User: Here is the target, GPN-loop GTPase 3 from Protostomia: MSRYCQLVIGPAGSGKSTYCDAIQKYGQAVGRTIDVVNLDPAAEYFSYDALADIKDLISIDDVMECDDLKLGPNGGLMFCMEHLSENFHWLRDSLGEVEDDYILFDCPGQIELYTHSPVMKLLVEELKNWNFRVCSVFLLDSQFLVDPFKYVSGMMCALSAMVNLEVASVNVLSKIDLLDKKSKKEIESFLSSSAKDFLLNSSKDSIAGKKFQKLTSTIASVVDNFSLVQYVPLNIKEEKSIDDLLIFIDNSIQYGEDIEHKENRAEDFEGDEMNRSLG

And here is the starting minibinder: NREEKRELLEELFQLRILNESLYKHLTRRIRKLEESGDEDSEEAKRLRKLRYQIHEHVSEAIDEAIEEVEEEM

A model of the two together, with the target as the first chain:
Amino acid sequence: MSRYCQLVIGPAGSGKSTYCDAIQKYGQAVGRTIDVVNLDPAAEYFSYDALADIKDLISIDDVMECDDLKLGPNGGLMFCMEHLSENFHWLRDSLGEVEDDYILFDCPGQIELYTHSPVMKLLVEELKNWNFRVCSVFLLDSQFLVDPFKYVSGMMCALSAMVNLEVASVNVLSKIDLLDKKSKKEIESFLSSSAKDFLLNSSKDSIAGKKFQKLTSTIASVVDNFSLVQYVPLNIKEEKSIDDLLIFIDNSIQYGEDIEHKENRAEDFEGDEMNRSLG
Amino acid sequence: NREEKRELLEELFQLRILNESLYKHLTRRIRKLEESGDEDSEEAKRLRKLRYQIHEHVSEAIDEAIEEVEEEM
């Protein structure tokens, strides 16, 4: 039996810890055990129940107090994550050797971890070695996507992380419940059309979009040609929205496909005793 | 407005850095496929096409946008 996880990533303010809490509580409500691990050494507060917390291994406060290192906040974060990569046994021990578990990793928001450092790729490789099927879940604040320039920048971030991590990837448009009516219609258009078509329609009404039309159309063409980017809207206040997202993510890592309901039939046949004594 | 143009330049510089990182990641993946004997796979062909577009089209578009903003300053 495989293990399953989501790497929850995305820029600061995209709602990663709130996402993890909402998914865990949804799991409790529907009888699914979904554990969460905090991998942000700078996390001050989160509302979910953590199975493991990287701050028990190393925290940004510990690193910033060390006079010999003389690191700023961003360098301190990078040091913490490099320390994790040198101590993956801590994470393995914290997770245990469990079959059929489902884990969300609440990852740091700093994009440099996905663009300049090998740490997140190394983490993915260790998780695979521990029999995890991994999905990368990239959270994008939907309020930024109505600006064509921020939209293409977010698309490039998601694409860069996808290429770096080499795992199944889902892009989540977070915070759609905060959008006004006009913005909601634009997001619905985005979900139903190509990036190029969406930018063409939105650029007509935007001063920034008109000024950088060559740049945004060039990036949109690249994203359309890559064709593996999938976008799913999320309203964490709506259980149907969470359920739809989880179905999509779970299909990408084949969660539940290995389960057969032979338990009732196997319990009726005591003749299987010989086979089990040989295994 | 000069402050708006400076903020826009910073966003364009960040986009250029991101594009360069994507190029490096693509190069790493392509090299890995070549070393494993998969250089003619559909994945390798797709990644090379993407890398070409990143290098020849996106990088040029970013640099042109930067030049336009700098000339207005």

What is the site like?

Reply: All structures and binding effects here are predictions; none are measured. The site is mostly helical and hydrophobic. Binder helix 1 runs along target F149, M156 and V163 toward a polar edge at N164 and E166, while helix 2 covers target F212, L215, I219 and F226. The binder has 73 residues, so every number above 100 belongs to the target. Each trial is compared with the reference, the best design so far.

User: The first trial makes the replacements H25N and R29N. H25 hydrogen-bonds to the Y114 backbone and touches N164; R29 bonds to the V163 backbone and forms a salt bridge with E166. If the reference acquires both, which way does binding move?

Reply: Probably nowhere; it is predicted to stay flat, and the reference stands. The Y114 bond and the salt bridge go, but N25 still touches N164 and N29 keeps the V163 bond, which may be enough at this edge.

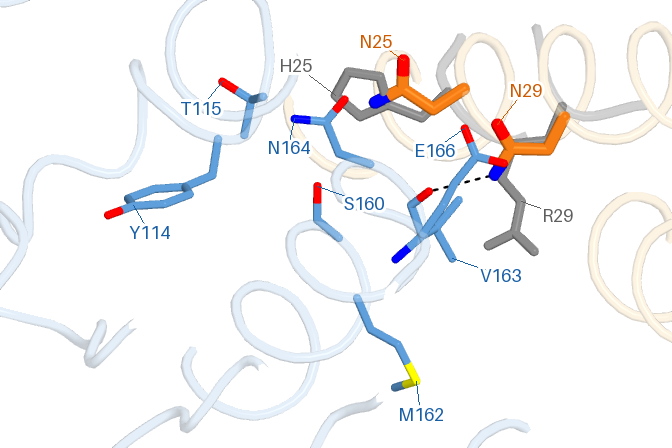
H25N and R29N near target Y114, V163, N164 and E166, with old side chains gray, new ones orange and target residues blue. Throughout, dashed lines are the polar contacts of just the one model drawn; some don't hold up in repeat predictions, and the text doesn't count them.

User: Predict the effect of L15M and R46Q on complex formation. L15 rests against F149, M156 and L215, and R46 against L228.

Reply: It is predicted to be essentially unaffected, so neither is kept. M15 retains F149 and M156 and trades L215 for S153, while Q46 only grazes F226. Methionine seems an adequate hydrophobic substitute for leucine here.

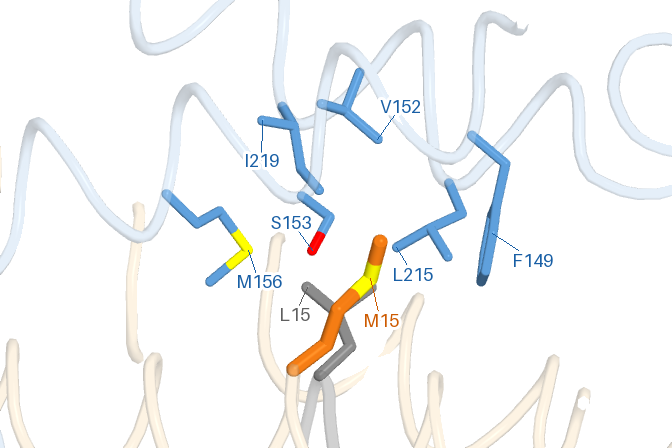
L15M among target F149, S153, M156 and L215.

User: L22 sits against L159 and V163, and I54 just brushes M156. Judge the L22F, I54K variant: does binding drop?

Reply: Yes, predicted binding drops sharply, and the pair is discarded. F22 adds M156 and V222, and K54 also meets V222, while binder N19 and Q53 lose their contacts with those residues. The ring may crowd the interface, or the lysine may bury an unpaired charge.

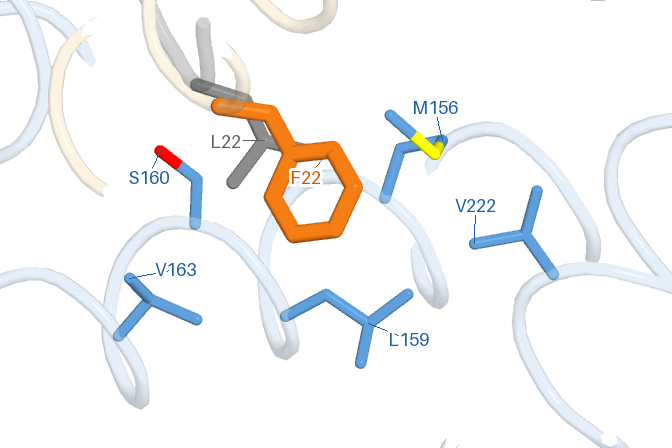
L22F beside target M156, L159, V163 and V222.

User: Suppose the reference acquires N19M and H57L. N19 contacts M156, and H57 hardly reaches T218. Where does binding go?

Reply: Downward, by the prediction, so the reference stays. M19 still meets M156 and L57 lies against T218 and I219, but binder L15 loses L215, V58 loses I219, and H25 loses its Y114 bond. The added hydrophobic groups may disturb the existing fit.

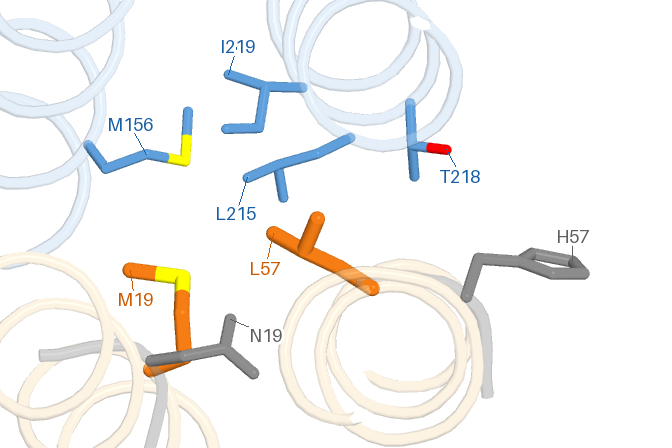
N19M and H57L with target M156, T218 and I219.

User: A65 and V69 both lean on F212. What do A65W and V69K do to complex formation?

Reply: It is predicted to be disfavoured, and both are dropped. W65 touches K211 and F212, K69 finds no lasting partner, and binder L8 loses F212. The K211 salt bridge passes from E72 to E68. F212 plausibly prefers compact, nonpolar neighbours, though the effects of bulk and charge cannot be separated here.

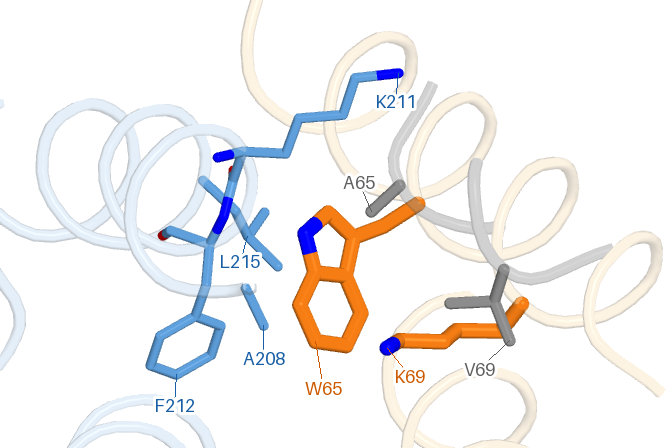
A65W and V69K near target K211 and F212.

User: Judge L18K with L50A, where L18 touches C157 and L50 touches F226. Does binding fall?

Reply: Yes, it is predicted to fall steeply, leaving the reference unchanged. K18 hydrogen-bonds to S153 and A50 still meets F226, but L15 loses F149 and R29 loses its V163 bond. A charge in a nonpolar patch, thinner cover over F226, or both could be responsible.

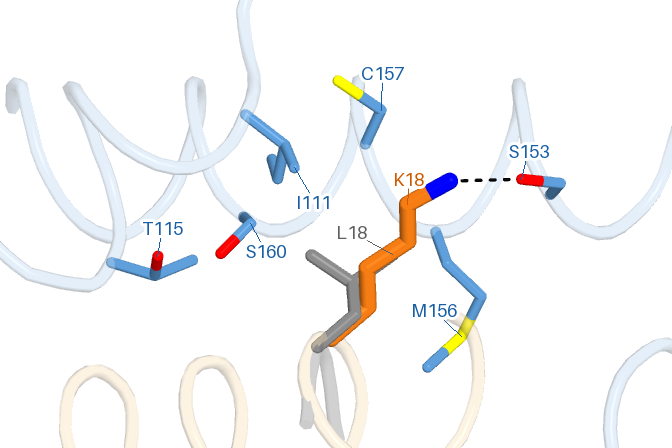
L18K near target I111, S153 and C157.

User: L15 lies on F149, M156 and L215; R28 hydrogen-bonds to N164 and pairs with E166. Which way would L15Q and R28M move binding?

Reply: Most likely downward, in the model, so neither is adopted. Q15 gives up those hydrophobic contacts for a hydrogen bond to S153, and M28 has no stable contact. Polar glutamine is probably a poor match for that greasy patch, although the lost arginine could contribute.

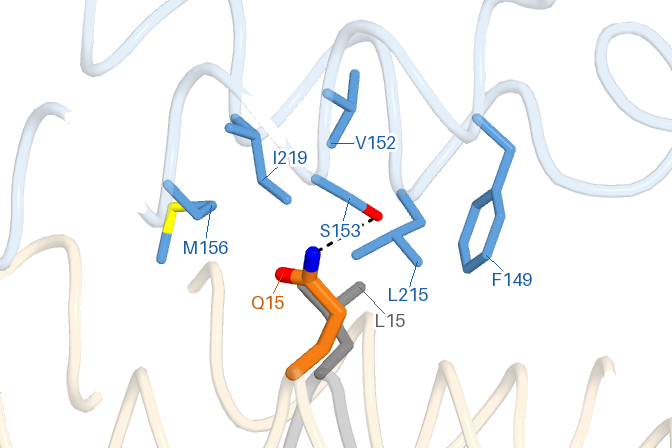
L15Q beside target F149, S153 and M156.

User: Predict how L18Y and A61I affect complex formation. L18 contacts C157, and A61 contacts L215.

Reply: They are predicted to leave it about the same, and the reference holds. Y18 spreads across I111, S153, M156 and C157, and I61 across K214, L215 and T218. Both sites apparently accept larger side chains, but the contacts do not explain why wider coverage brings no gain.

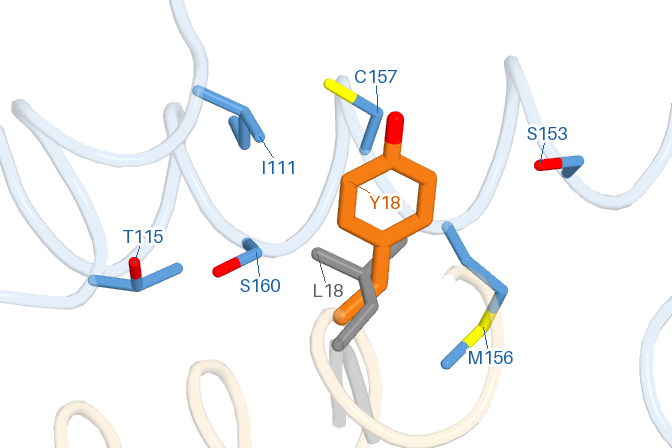
L18Y among target I111, S153, M156 and C157.

User: R28 bonds with N164 and E166, and R46 rests on L228. Does binding drop with R28G and R46I?

Reply: No, it is predicted to hold steady, with no change of reference. G28 loses those polar links, and I46 only skims F226. Both arginines look dispensable, which suggests that L15Q is the costlier half of the earlier pair with R28M.

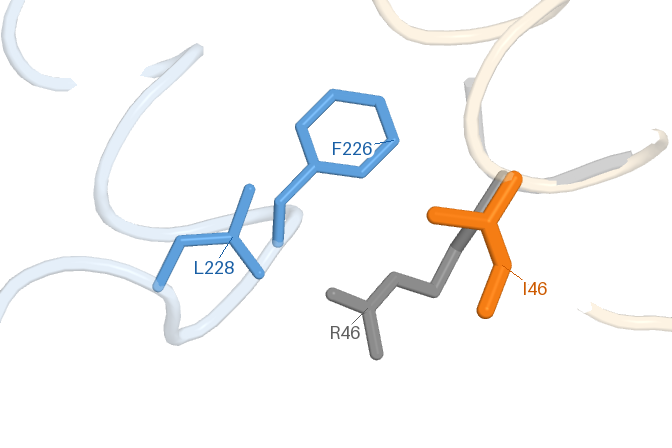
R46I near target F226 and L228.

User: S21 touches T115 and hydrogen-bonds to its backbone, and E72 forms a salt bridge with K211. If the reference takes on S21T and E72D, where does binding move?

Reply: Probably nowhere; the prediction is flat, and neither is retained. T21 still touches T115 but bonds to H116, H25 loses its Y114 bond, and D72 preserves the salt bridge. These conservative replacements seem to exchange similar interactions.

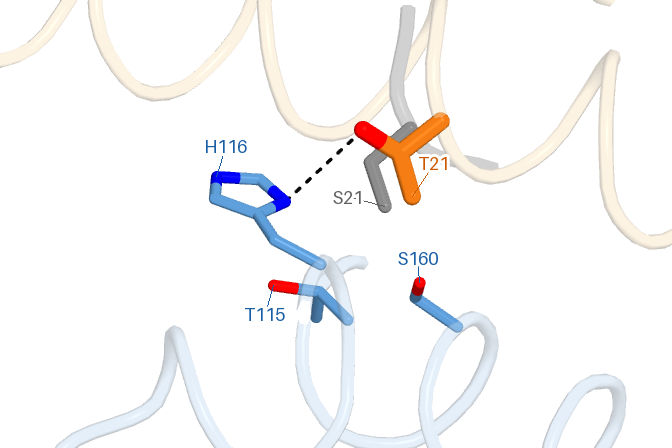
S21T beside target T115, H116 and S160.

User: What is the outcome for complex formation of L18V and A61L? Again, L18 meets C157 and A61 meets L215.

Reply: It is predicted to be favoured, and this variant becomes the reference. V18 nestles against I111, M156 and C157, and L61 against K214, L215 and T218. Binder L15 shifts from L215 to I219, and E64 loses its salt bridge with K214. Snugger hydrophobic packing is a plausible reason, but Y18 and I61 reach much the same residues without benefit, so shape may matter. Neither replacement can be credited alone.

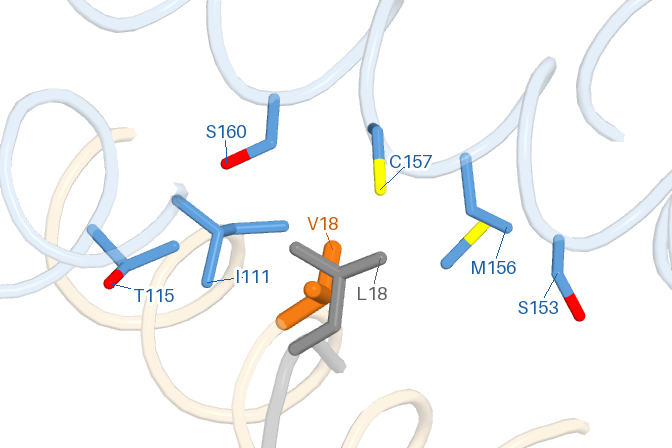
L18V among target I111, M156 and C157.

User: Judge R29K and E72D on this reference. R29 bonds to the V163 backbone and pairs with E166, while E72 pairs with K211. Does binding drop?

Reply: Yes, predicted binding drops, so both are set aside. K29 scarcely reaches E166, whereas D72 keeps its salt bridge. Suspicion falls on the lost V163 bond, since the tolerated N29 preserves it and E72D appears in a neutral pair, though both comparisons use the earlier reference.

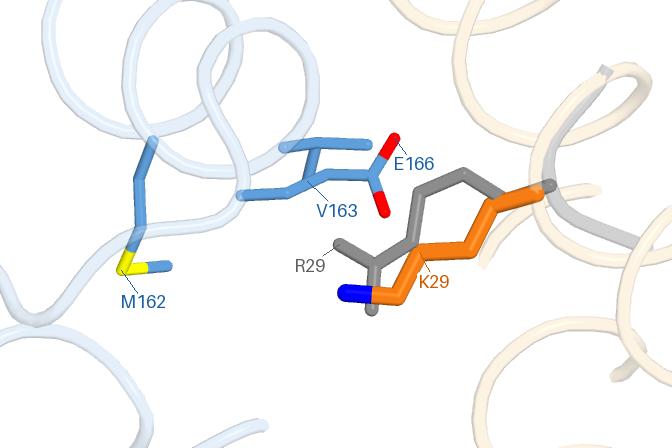
R29K near target M162, V163 and E166.

User: Imagine the reference acquires S21G and L26A. S21 bonds to the T115 backbone, and L26 leans on V163. Which direction does binding take?

Reply: Upward, according to the prediction, and both join the reference. G21 only brushes T115 and S160, as A26 does V163, but binder L22 gains M156 and H25 gains V163. Trimming one or both side chains may let helix 1 settle closer to the target.

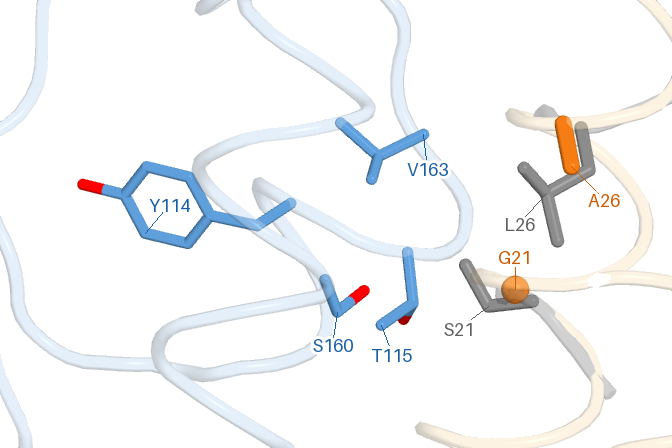
S21G and L26A with target T115, S160 and V163.

User: Predict the effect of G21Q and L47V on complex formation. G21 lightly touches T115 and S160, and L47 lies against F226.

Reply: It is predicted to be disfavoured, so the reference remains. Q21 contacts T115 and V47 keeps F226, but binder I17 loses T115 and H25 loses V163. Glutamine may prop the helix away from the target, although the shorter valine could also play a part.

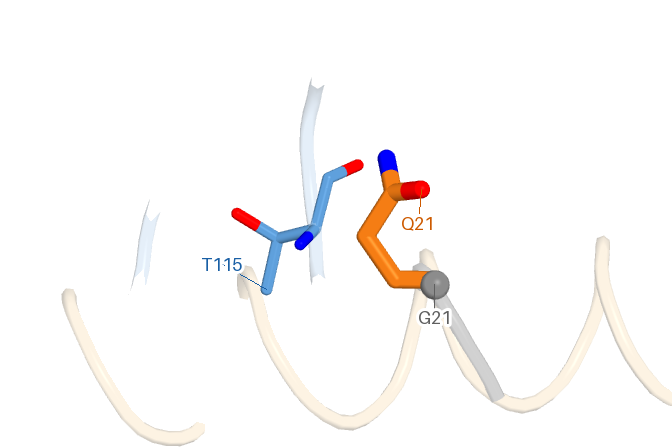
G21Q beside target T115.

User: Which design is best overall?

Reply: The best predicted binder carries L18V, S21G, L26A and A61L. It ranks above the start, and its interface is modelled with confidence.

Its sequence is: NREEKRELLEELFQLRIVNEGLYKHATRRIRKLEESGDEDSEEAKRLRKLRYQIHEHVSELIDEAIEEVEEEM

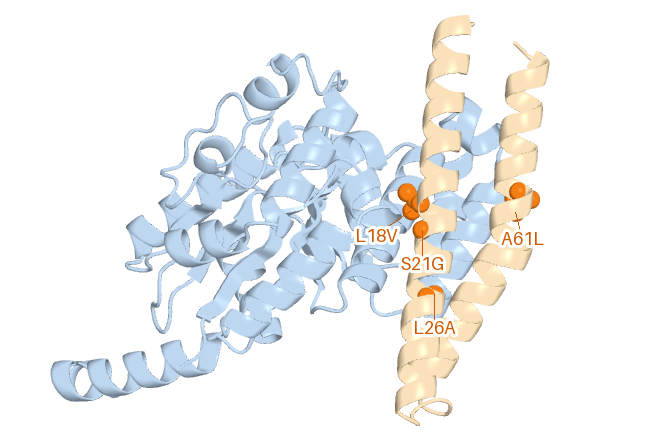
The whole final complex, with the target pale blue, the binder pale orange and the side chains that differ from the start as orange spheres.

User: What does this target want from a binder?

Reply: The predictions favour a closely fitted hydrophobic face, though paired replacements make each position's role an inference. On helix 1, that means leucine or methionine at 15 against target F149 and M156, valine at 18 against I111 and C157, and leucine at 22 against L159 and V163, with small residues at 21 and 26. On helix 2, they favour leucines at 47 and 50 over F226, leucine at 61 over L215, and compact nonpolar residues at 65 and 69 around F212.

At the polar edge, they favour a side chain at 29 that hydrogen-bonds to the V163 backbone, while the arginines at 28 and 46 appear optional. They argue against lysine at 18, 29, 54 or 69, glutamine at 15 or 21, large rings at 22 or 65, and the added hydrophobic pair at 19 and 57, whose new contacts come at the expense of existing ones.